# Mutating a minibinder against the redox-sensing transcriptional repressor Rex

Target sequence: MNKEYKGIIVGAGNIGQAIANYSRFSQIGLNIEAIFDANPKLIGMRIRDIEIQDIDVLKDYLEDNKIDIGIICVPRINAQKVSDILVENGVTGIWNFAPVDLLVPEEVTVENVHLSESLLTLIYLLHDKDESK

Starting binder: QSLIERAIRFLERLLSNDFDSEEYQDLAFAFLLYIGYEEGDDPELFEPAMSAVQEIQRDAEQGDVEGIRAAIRELIEELQEILNQ

Folding the sequences together gives this model.
Amino acid sequence: MNKEYKGIIVGAGNIGQAIANYSRFSQIGLNIEAIFDANPKLIGMRIRDIEIQDIDVLKDYLEDNKIDIGIICVPRINAQKVSDILVENGVTGIWNFAPVDLLVPEEVTVENVHLSESLLTLIYLLHDKDESK
Amino acid sequence: QSLIERAIRFLERLLSNDFDSEEYQDLAFAFLLYIGYEEGDDPELFEPAMSAVQEIQRDAEQGDVEGIRAAIRELIEELQEILNQ
């Protein structure tokens, strides 16, 4: 894979922190450049080598940095607003962890993530099945 | 069954398999996402899970499968202590 994608995470709760910690995204060409949150208790904390920034600077950050993928980890009530900011500032890929259907232009790609116990169980069973013969 | 019981069961199943370091790292990441999703903002399970996954990730980067397995066993012990409180 020769193409590199720049990504950001909006929302630094448990999901956002888990995503920021995962080091193997770079192997599929995704580089997480920044993390944003509104909670002053989280702003300034570090996950690996990435500092959580104040969401108030998100628009300025997007004006100064070309970002391909926005990862939405904010509560449902805020997700559409975050999506609008990302799209208005040139983001064309959204990885959405919020439990809401986002309204985006047709040229924007959205992948919705629905975590559940049954999906984790299926993934585990697929790994285990080859060993139970 | 509680989230803690489900987490312990999942981790025990990881140990019953002979995964390589990259497979362990990916399954640990999936586990951490699941805990974060189920627990919401409560840090009781997420904090020890995140700490263990960070250790697993460091060990995986060095190809240290035995270190990974030790970190999983330590997390199971921590969760069992919480469960028995």

All structures and binding effects here are computed estimates that only experiments could confirm.

## Phe19 to Leu, Glu39 to His, Gln54 to His, Gln57 to Met

Q: What's the binding verdict on these mutations to the starting binder?

A: Unfavorable: much weaker predicted binding, with no reliable placement on the target. Gln57, in binder helix 3, hydrogen-bonds to target Ser23 and the backbone of Asn21 and Ser23. Methionine cannot replace that amide, a plausible cause, since the other three positions make little or no contact.

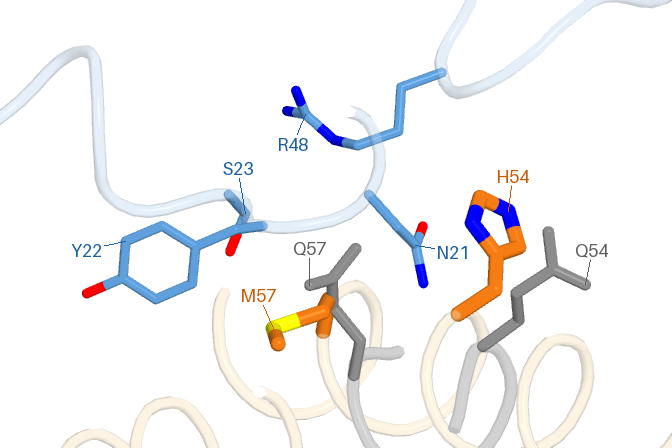
Gln57 to Met and Gln54 to His near target Asn21 and Ser23, with old side chains gray, new ones orange and target residues blue. These views use one predicted model apiece and draw its polar contacts as dashes; the description keeps to bonds found in a majority of the models.

## Phe10 to Leu, Asp26 to Glu, Asp41 to Pro, Glu61 to Gln

Q: Could you estimate whether this set strengthens, weakens or preserves binding?

A: Weakens it greatly, by this estimate, and no trustworthy complex emerges. In the parent, Asp26 engages target Tyr22 and Arg24, and Glu61 hydrogen-bonds to target Ser23. Phe10 and Asp41 lack steady contacts, though proline could strain the loop. The cause is unresolved.

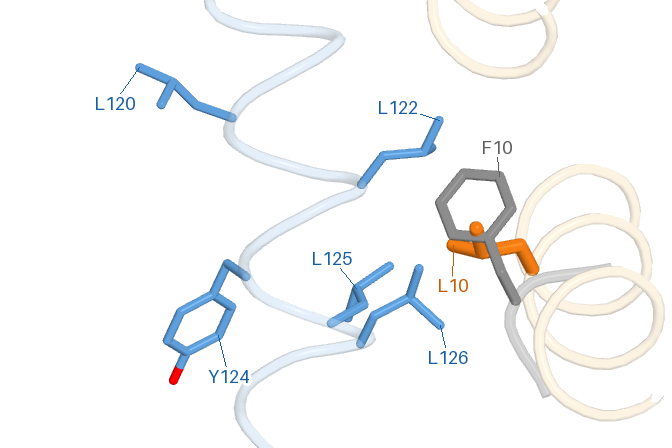
Phe10 to Leu, with target Leu120, Leu122 and Leu126.

## Asp18 to Met, Phe19 to Ser, Glu22 to Phe, Leu32 to Arg

Q: Does this variant show enhanced affinity over the parent?

A: No, predicted affinity is sharply diminished, and the binder's position is uncertain. Loop residues 18 and 19 have no lasting contacts to lose. In helix 2, however, phenylalanine cannot keep Glu22's salt bridge to target Arg24, and arginine brings charge where Leu32 rests against target Ala18. Either could hurt.

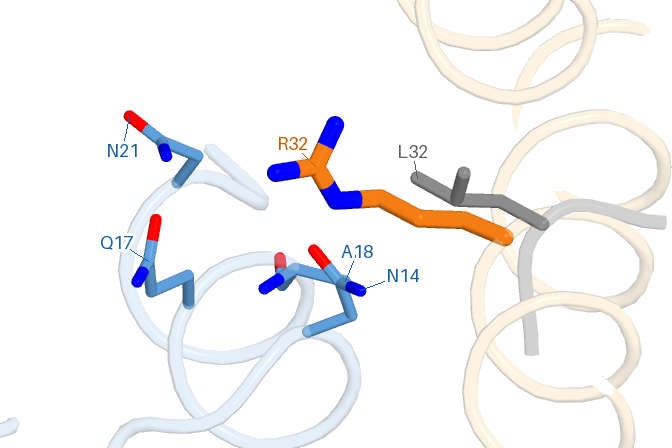
Leu32 to Arg, with target Gln17, Ala18 and Asn21.

## Glu22 to Gly, Leu32 to Phe, Gly40 to Ala

Q: Are these gain-of-affinity substitutions?

A: No, together they greatly reduce predicted affinity, leaving no dependable model. Glycine removes the acid that pairs with target Arg24, and phenylalanine may crowd target Ala18. Alanine could also restrict the loop where Gly40's backbone hydrogen-bonds to target Asn14.

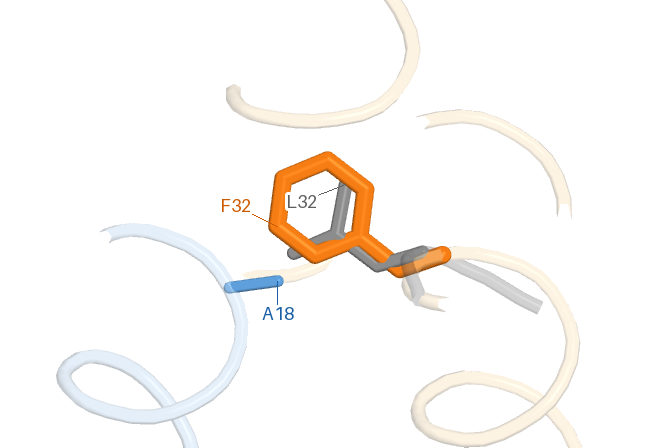
Leu32 to Phe beside target Ala18.

## Phe10 to Tyr, Asp26 to Glu, Tyr37 to Ala, Asp59 to His

Q: I only have budget for variants that improve binding. Does this one qualify?

A: It qualifies; predicted binding goes up, and this becomes the parent. The contacts do not explain why. Positions 10 and 59 make no steady contact before or after, and Ala37 still meets target Leu115, as tyrosine did. Glu26 only grazes target Tyr22 and Arg24, giving up aspartate's hydrogen bond and salt bridge. Gly40's bond to target Asn14 also disappears, so those bonds appear dispensable.

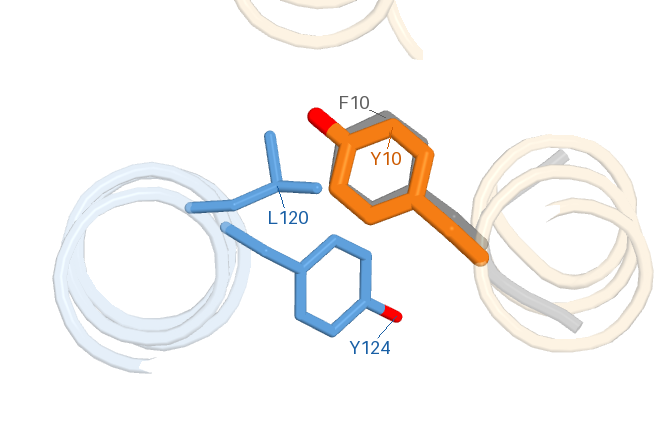
Phe10 to Tyr, with target Leu120 and Tyr124.

## Arg13 to Asn, Gln25 to Phe, Ala30 to Gly, Phe46 to Tyr

Q: How does the binding verdict come out for this combination?

A: Unfavorable: far weaker predicted binding, without a credible docked arrangement. Phenylalanine cannot make Gln25's hydrogen bond to target Ser23, and tyrosine adds a hydroxyl where Phe46 meets target Asn14. Arg13 and Ala30 have no steady contacts in this parent, but glycine may loosen helix 2.

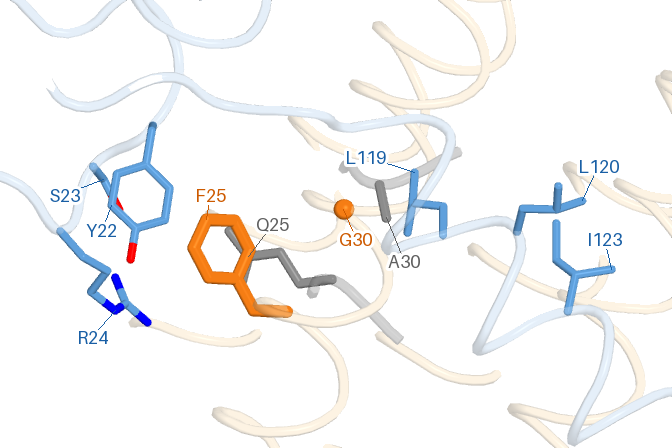
Gln25 to Phe and Ala30 to Gly, with target Tyr22, Ser23, Arg24 and Leu119.

## Arg13 to Gln, Glu26 to Tyr, Phe31 to Met, Leu32 to Val

Q: By your best estimate, do these mutations strengthen, weaken or preserve binding?

A: They weaken it considerably, by this estimate. The shorter Val32 hardly reaches target Ala18, which may matter even though the binder's Met50 now contacts it. Gln13 and Tyr26 merely brush target His127 and Tyr22, respectively, and position 31 still has no steady partner.

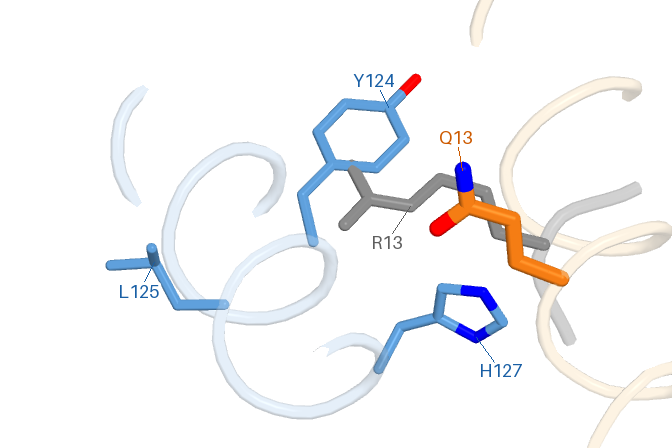
Arg13 to Gln, with target Tyr124, Leu125 and His127.

## Arg6 to Gln, Leu32 to Ser, Tyr34 to His, Met50 to Leu

Q: Is affinity enhanced over the parent with this set?

A: No, predicted affinity is diminished, and the binder shifts. Gln6 picks up target Leu119 and Leu120, and His34 reaches target Leu122. But Ser32 nearly loses target Ala18, Leu50 gives up target Gln17 while keeping Asn21, and Gln57's hydrogen bond to target Ser23 goes. These losses seem to outweigh the new contacts.

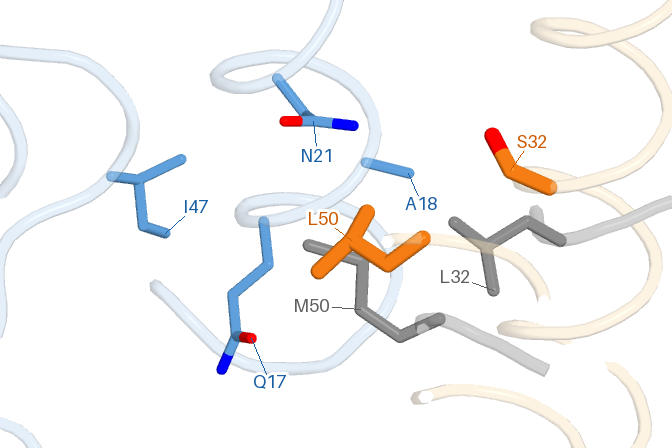
Met50 to Leu and Leu32 to Ser, with target Gln17, Ala18, Asn21 and Ile47.

## Asn17 to Lys, Tyr34 to His, Asp42 to Gly

Q: Do these substitutions bring a gain of affinity?

A: Yes, predicted affinity improves, and all three carry forward into the new parent. None of the old residues made steady contact. Now His34 lies against target Leu115 and Leu122, loop residue Lys17 meets the oppositely charged target Asp130, and Gly42 skims target Asn14. Tyr34 to His also appeared in the preceding variant, so it may help only when residues such as Leu32 and Met50 remain. Its share of the gain is not isolated.

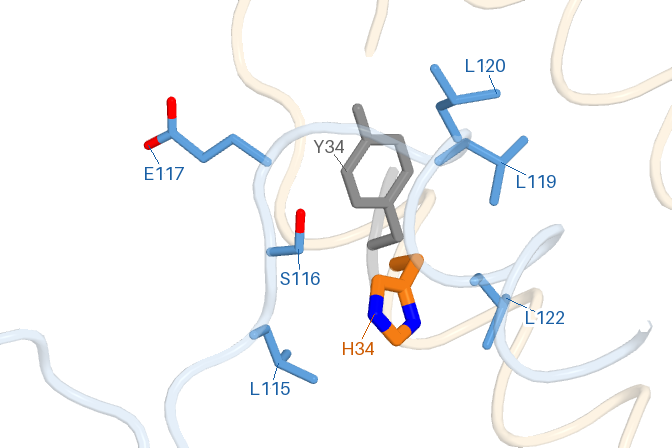
Tyr34 to His, with target Leu115, Leu119 and Leu122.

## Arg9 to Leu, Arg13 to Met, Leu14 to Val, His34 to Lys

Q: My budget covers only improved binders. Does this variant qualify?

A: It doesn't; predicted binding goes down. In this parent, helix 1 engages the target's C-terminal helix. Met13 keeps target Leu126 and adds His127 but forfeits arginine's salt bridge to Asp130, while Val14 scarcely reaches target Leu126. Lys34 trades target Leu115 and Leu122 for Leu119. Leu9's closer contact with target Ile123 apparently cannot compensate.

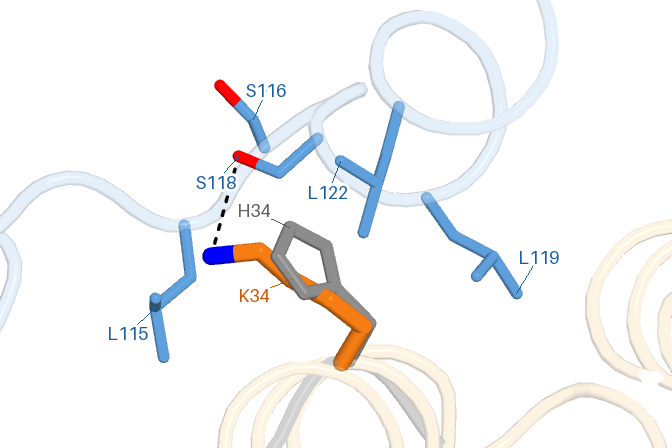
His34 to Lys, with target Leu115, Leu119 and Leu122.

## Asp18 to Arg, Glu22 to Lys, Gln25 to Ile, His34 to Phe

Q: What's the verdict on binding for these four?

A: Unfavorable: weaker predicted binding, with the binder repositioned. Lys22 puts a positive charge beside target Arg24, replacing attraction with likely repulsion. Ile25 cannot hydrogen-bond to target Ser23, and Phe34 moves to target Ser116, Glu117 and Leu120. Position 18 stays marginal. The binder's Arg6 gains a salt bridge to target Glu117, but Arg13 loses its own to target Asp130.

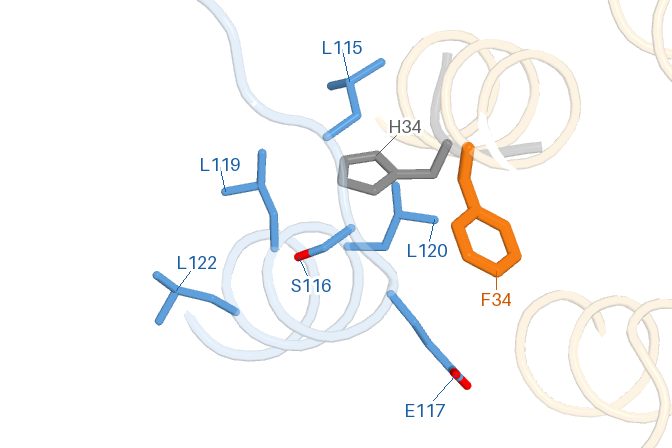
His34 to Phe, with target Leu115, Ser116, Glu117, Leu120 and Leu122.

## Arg6 to Gln, Ala37 to Tyr, Glu38 to Asn, Gln54 to Glu

Q: Would you estimate that this set strengthens, weakens or preserves binding?

A: Weakens it, by this estimate. Gln6 loses arginine's contact with target Leu119, and Asn38 loses glutamate's faint contacts nearby. Restoring Tyr37 adds target Ser116 to Leu115, while position 54 still just grazes target Asn21. These modest changes single out no cause.

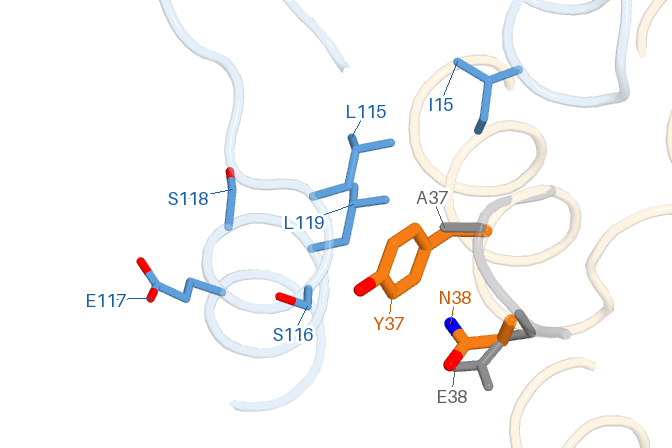
Ala37 to Tyr and Glu38 to Asn, with target Leu115, Ser116 and Leu119.

## Tyr10 to Phe, His34 to Tyr, Ala49 to Phe, Met50 to Ser

Q: Does this combination show enhanced affinity over the parent?

A: No, predicted affinity is greatly diminished, and no convincing complex forms. Two mutations restore starting residues: Tyr10 covers target Leu119, Leu122 and Leu126 in the parent, with His34 also on Leu122. Serine is probably too small to span target Gln17, Asn21 and Ile47 as Met50 does, and Phe49 adds bulk at a position without steady contact.

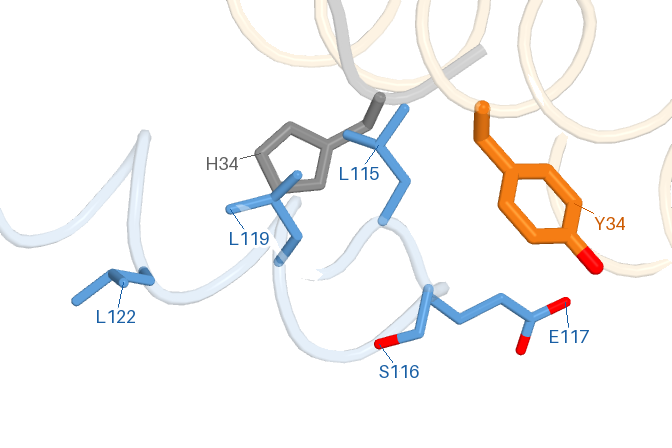
His34 to Tyr, with target Leu115, Leu119 and Leu122.

## Lys17 to Tyr, Phe29 to Val, Leu32 to Val, Glu38 to Asp

Q: Is this a gain-of-affinity set of substitutions?

A: No, it reduces predicted affinity severely, and the binding geometry is left in doubt. Phe29 nestles among target Ile19, Tyr22 and Phe25, with Leu32 on neighboring Ala18, so two valines probably underfill this hydrophobic surface. Tyr17 also removes the positive charge near target Asp130, while Asp38 shortens a peripheral side chain.

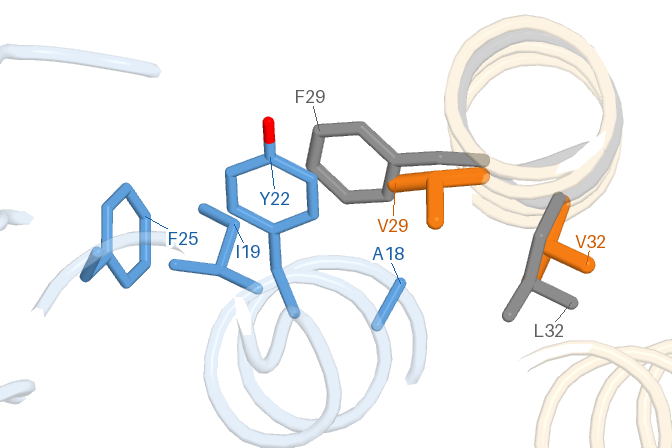
Phe29 to Val and Leu32 to Val, with target Ala18, Ile19, Tyr22 and Phe25.

## Arg6 to Gln, Glu38 to Arg, Met50 to Leu

Q: If I can only fund variants that improve binding, does this one qualify?

A: It doesn't; predicted binding drops steeply, despite new backbone hydrogen bonds from Gln6 to target Leu119 and Arg38 to target Glu117. Leu50 keeps target Asn21 but loses Gln17 and Ile47, suggesting that methionine's reach matters. Elsewhere, Glu26 gains a hydrogen bond to target Tyr22, but Phe29 leaves target Phe25 and Arg13's salt bridge breaks.

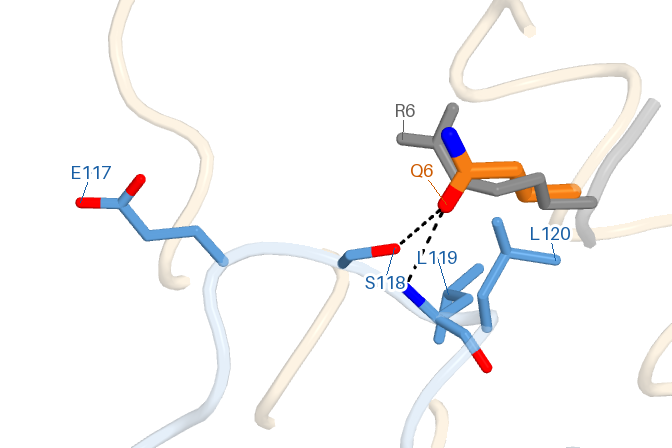
Arg6 to Gln, with target Leu119 and Leu120.

## Arg6 to Gln, Glu38 to Arg, Gln57 to Asp

Q: What's the binding verdict on this trio?

A: Unfavorable: weaker predicted binding. Gln6 again bonds to the backbone of target Leu119, while Arg38 makes only glancing contact. The shorter Asp57 hydrogen-bonds to target Asn21 but loses Ser23, a plausible cost. With two mutations shared, the smaller drop than in the preceding variant suggests that Gln57 to Asp is less damaging here than Met50 to Leu.

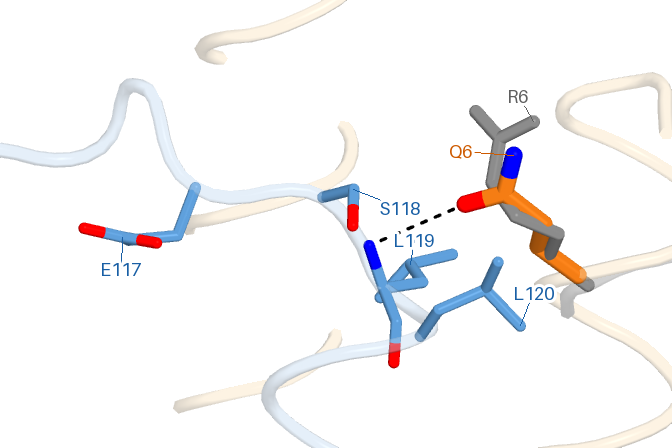
Arg6 to Gln, with target Glu117, Ser118 and Leu119.

## Arg6 to Asp, Tyr10 to Met, Leu32 to Val, Glu61 to Arg

Q: What is your best estimate here: stronger, weaker or preserved binding?

A: Much weaker, by this estimate, with no reliable fit to the target. Asp6 brings a short acid where arginine lay against target Leu119, and Met10 removes the ring covering three target leucines. Val32 again shortens the side chain facing target Ala18, and Arg61 replaces a hydrogen-bond acceptor for target Ser23. Any could contribute.

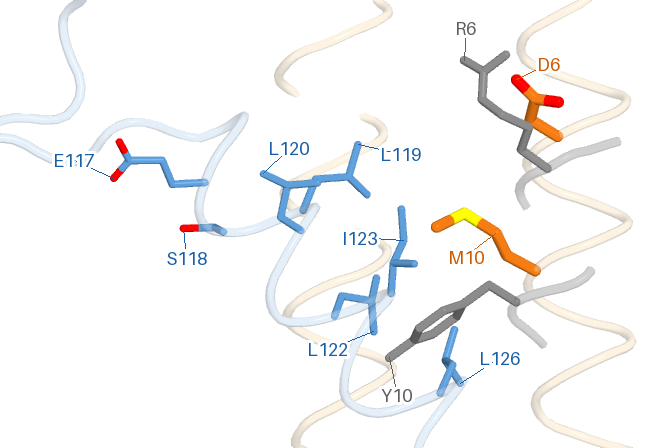
Tyr10 to Met and Arg6 to Asp, with target Leu119, Leu122 and Leu126.

## The best design and what Rex wants

The best design is the parent established by Asn17 to Lys, Tyr34 to His and Asp42 to Gly. It also carries Phe10 to Tyr, Asp26 to Glu, Tyr37 to Ala and Asp59 to His. It is predicted to bind far better than the start, through a confidently modelled interface.

Final binder: QSLIERAIRYLERLLSKDFDSEEYQELAFAFLLHIGAEEGDGPELFEPAMSAVQEIQRHAEQGDVEGIRAAIRELIEELQEILNQ

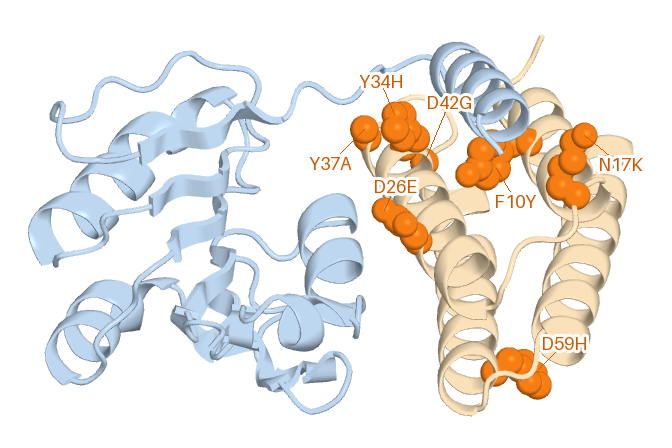
The final complex, with the target pale blue, the binder pale orange and side chains that differ from the start as orange spheres.

Because mutations always came in groups, preferences at single positions are inferences. The predictions favor hydrophobic coverage from helix 2: an aromatic Phe29 against target Ile19, Tyr22 and Phe25, Leu32 against Ala18, and Leu33 against Ile19 and Leu115. In helix 3, Phe46 meets target Asn14 and Gln17, and the long, flexible Met50 reaches Gln17, Asn21 and Ile47.

They also favor covering target Leu115, Leu119, Leu122 and Leu126, chiefly with the binder's Tyr10 and His34, supported by Arg6, Leu14, Leu27 and a small Ala37. Polar partners complete the interface: an acidic Glu22 for target Arg24, basic Arg13 and Lys17 near target Asp130, and hydrogen-bonding Gln25, Gln57 and Glu61 around target Ser23.

The predictions argue against shrinking Phe29, replacing Leu32 or Met50, placing positive charge beside target Arg24, or removing the hydrogen bonds to target Ser23. New contacts elsewhere repeatedly fail to make up for disturbing these positions.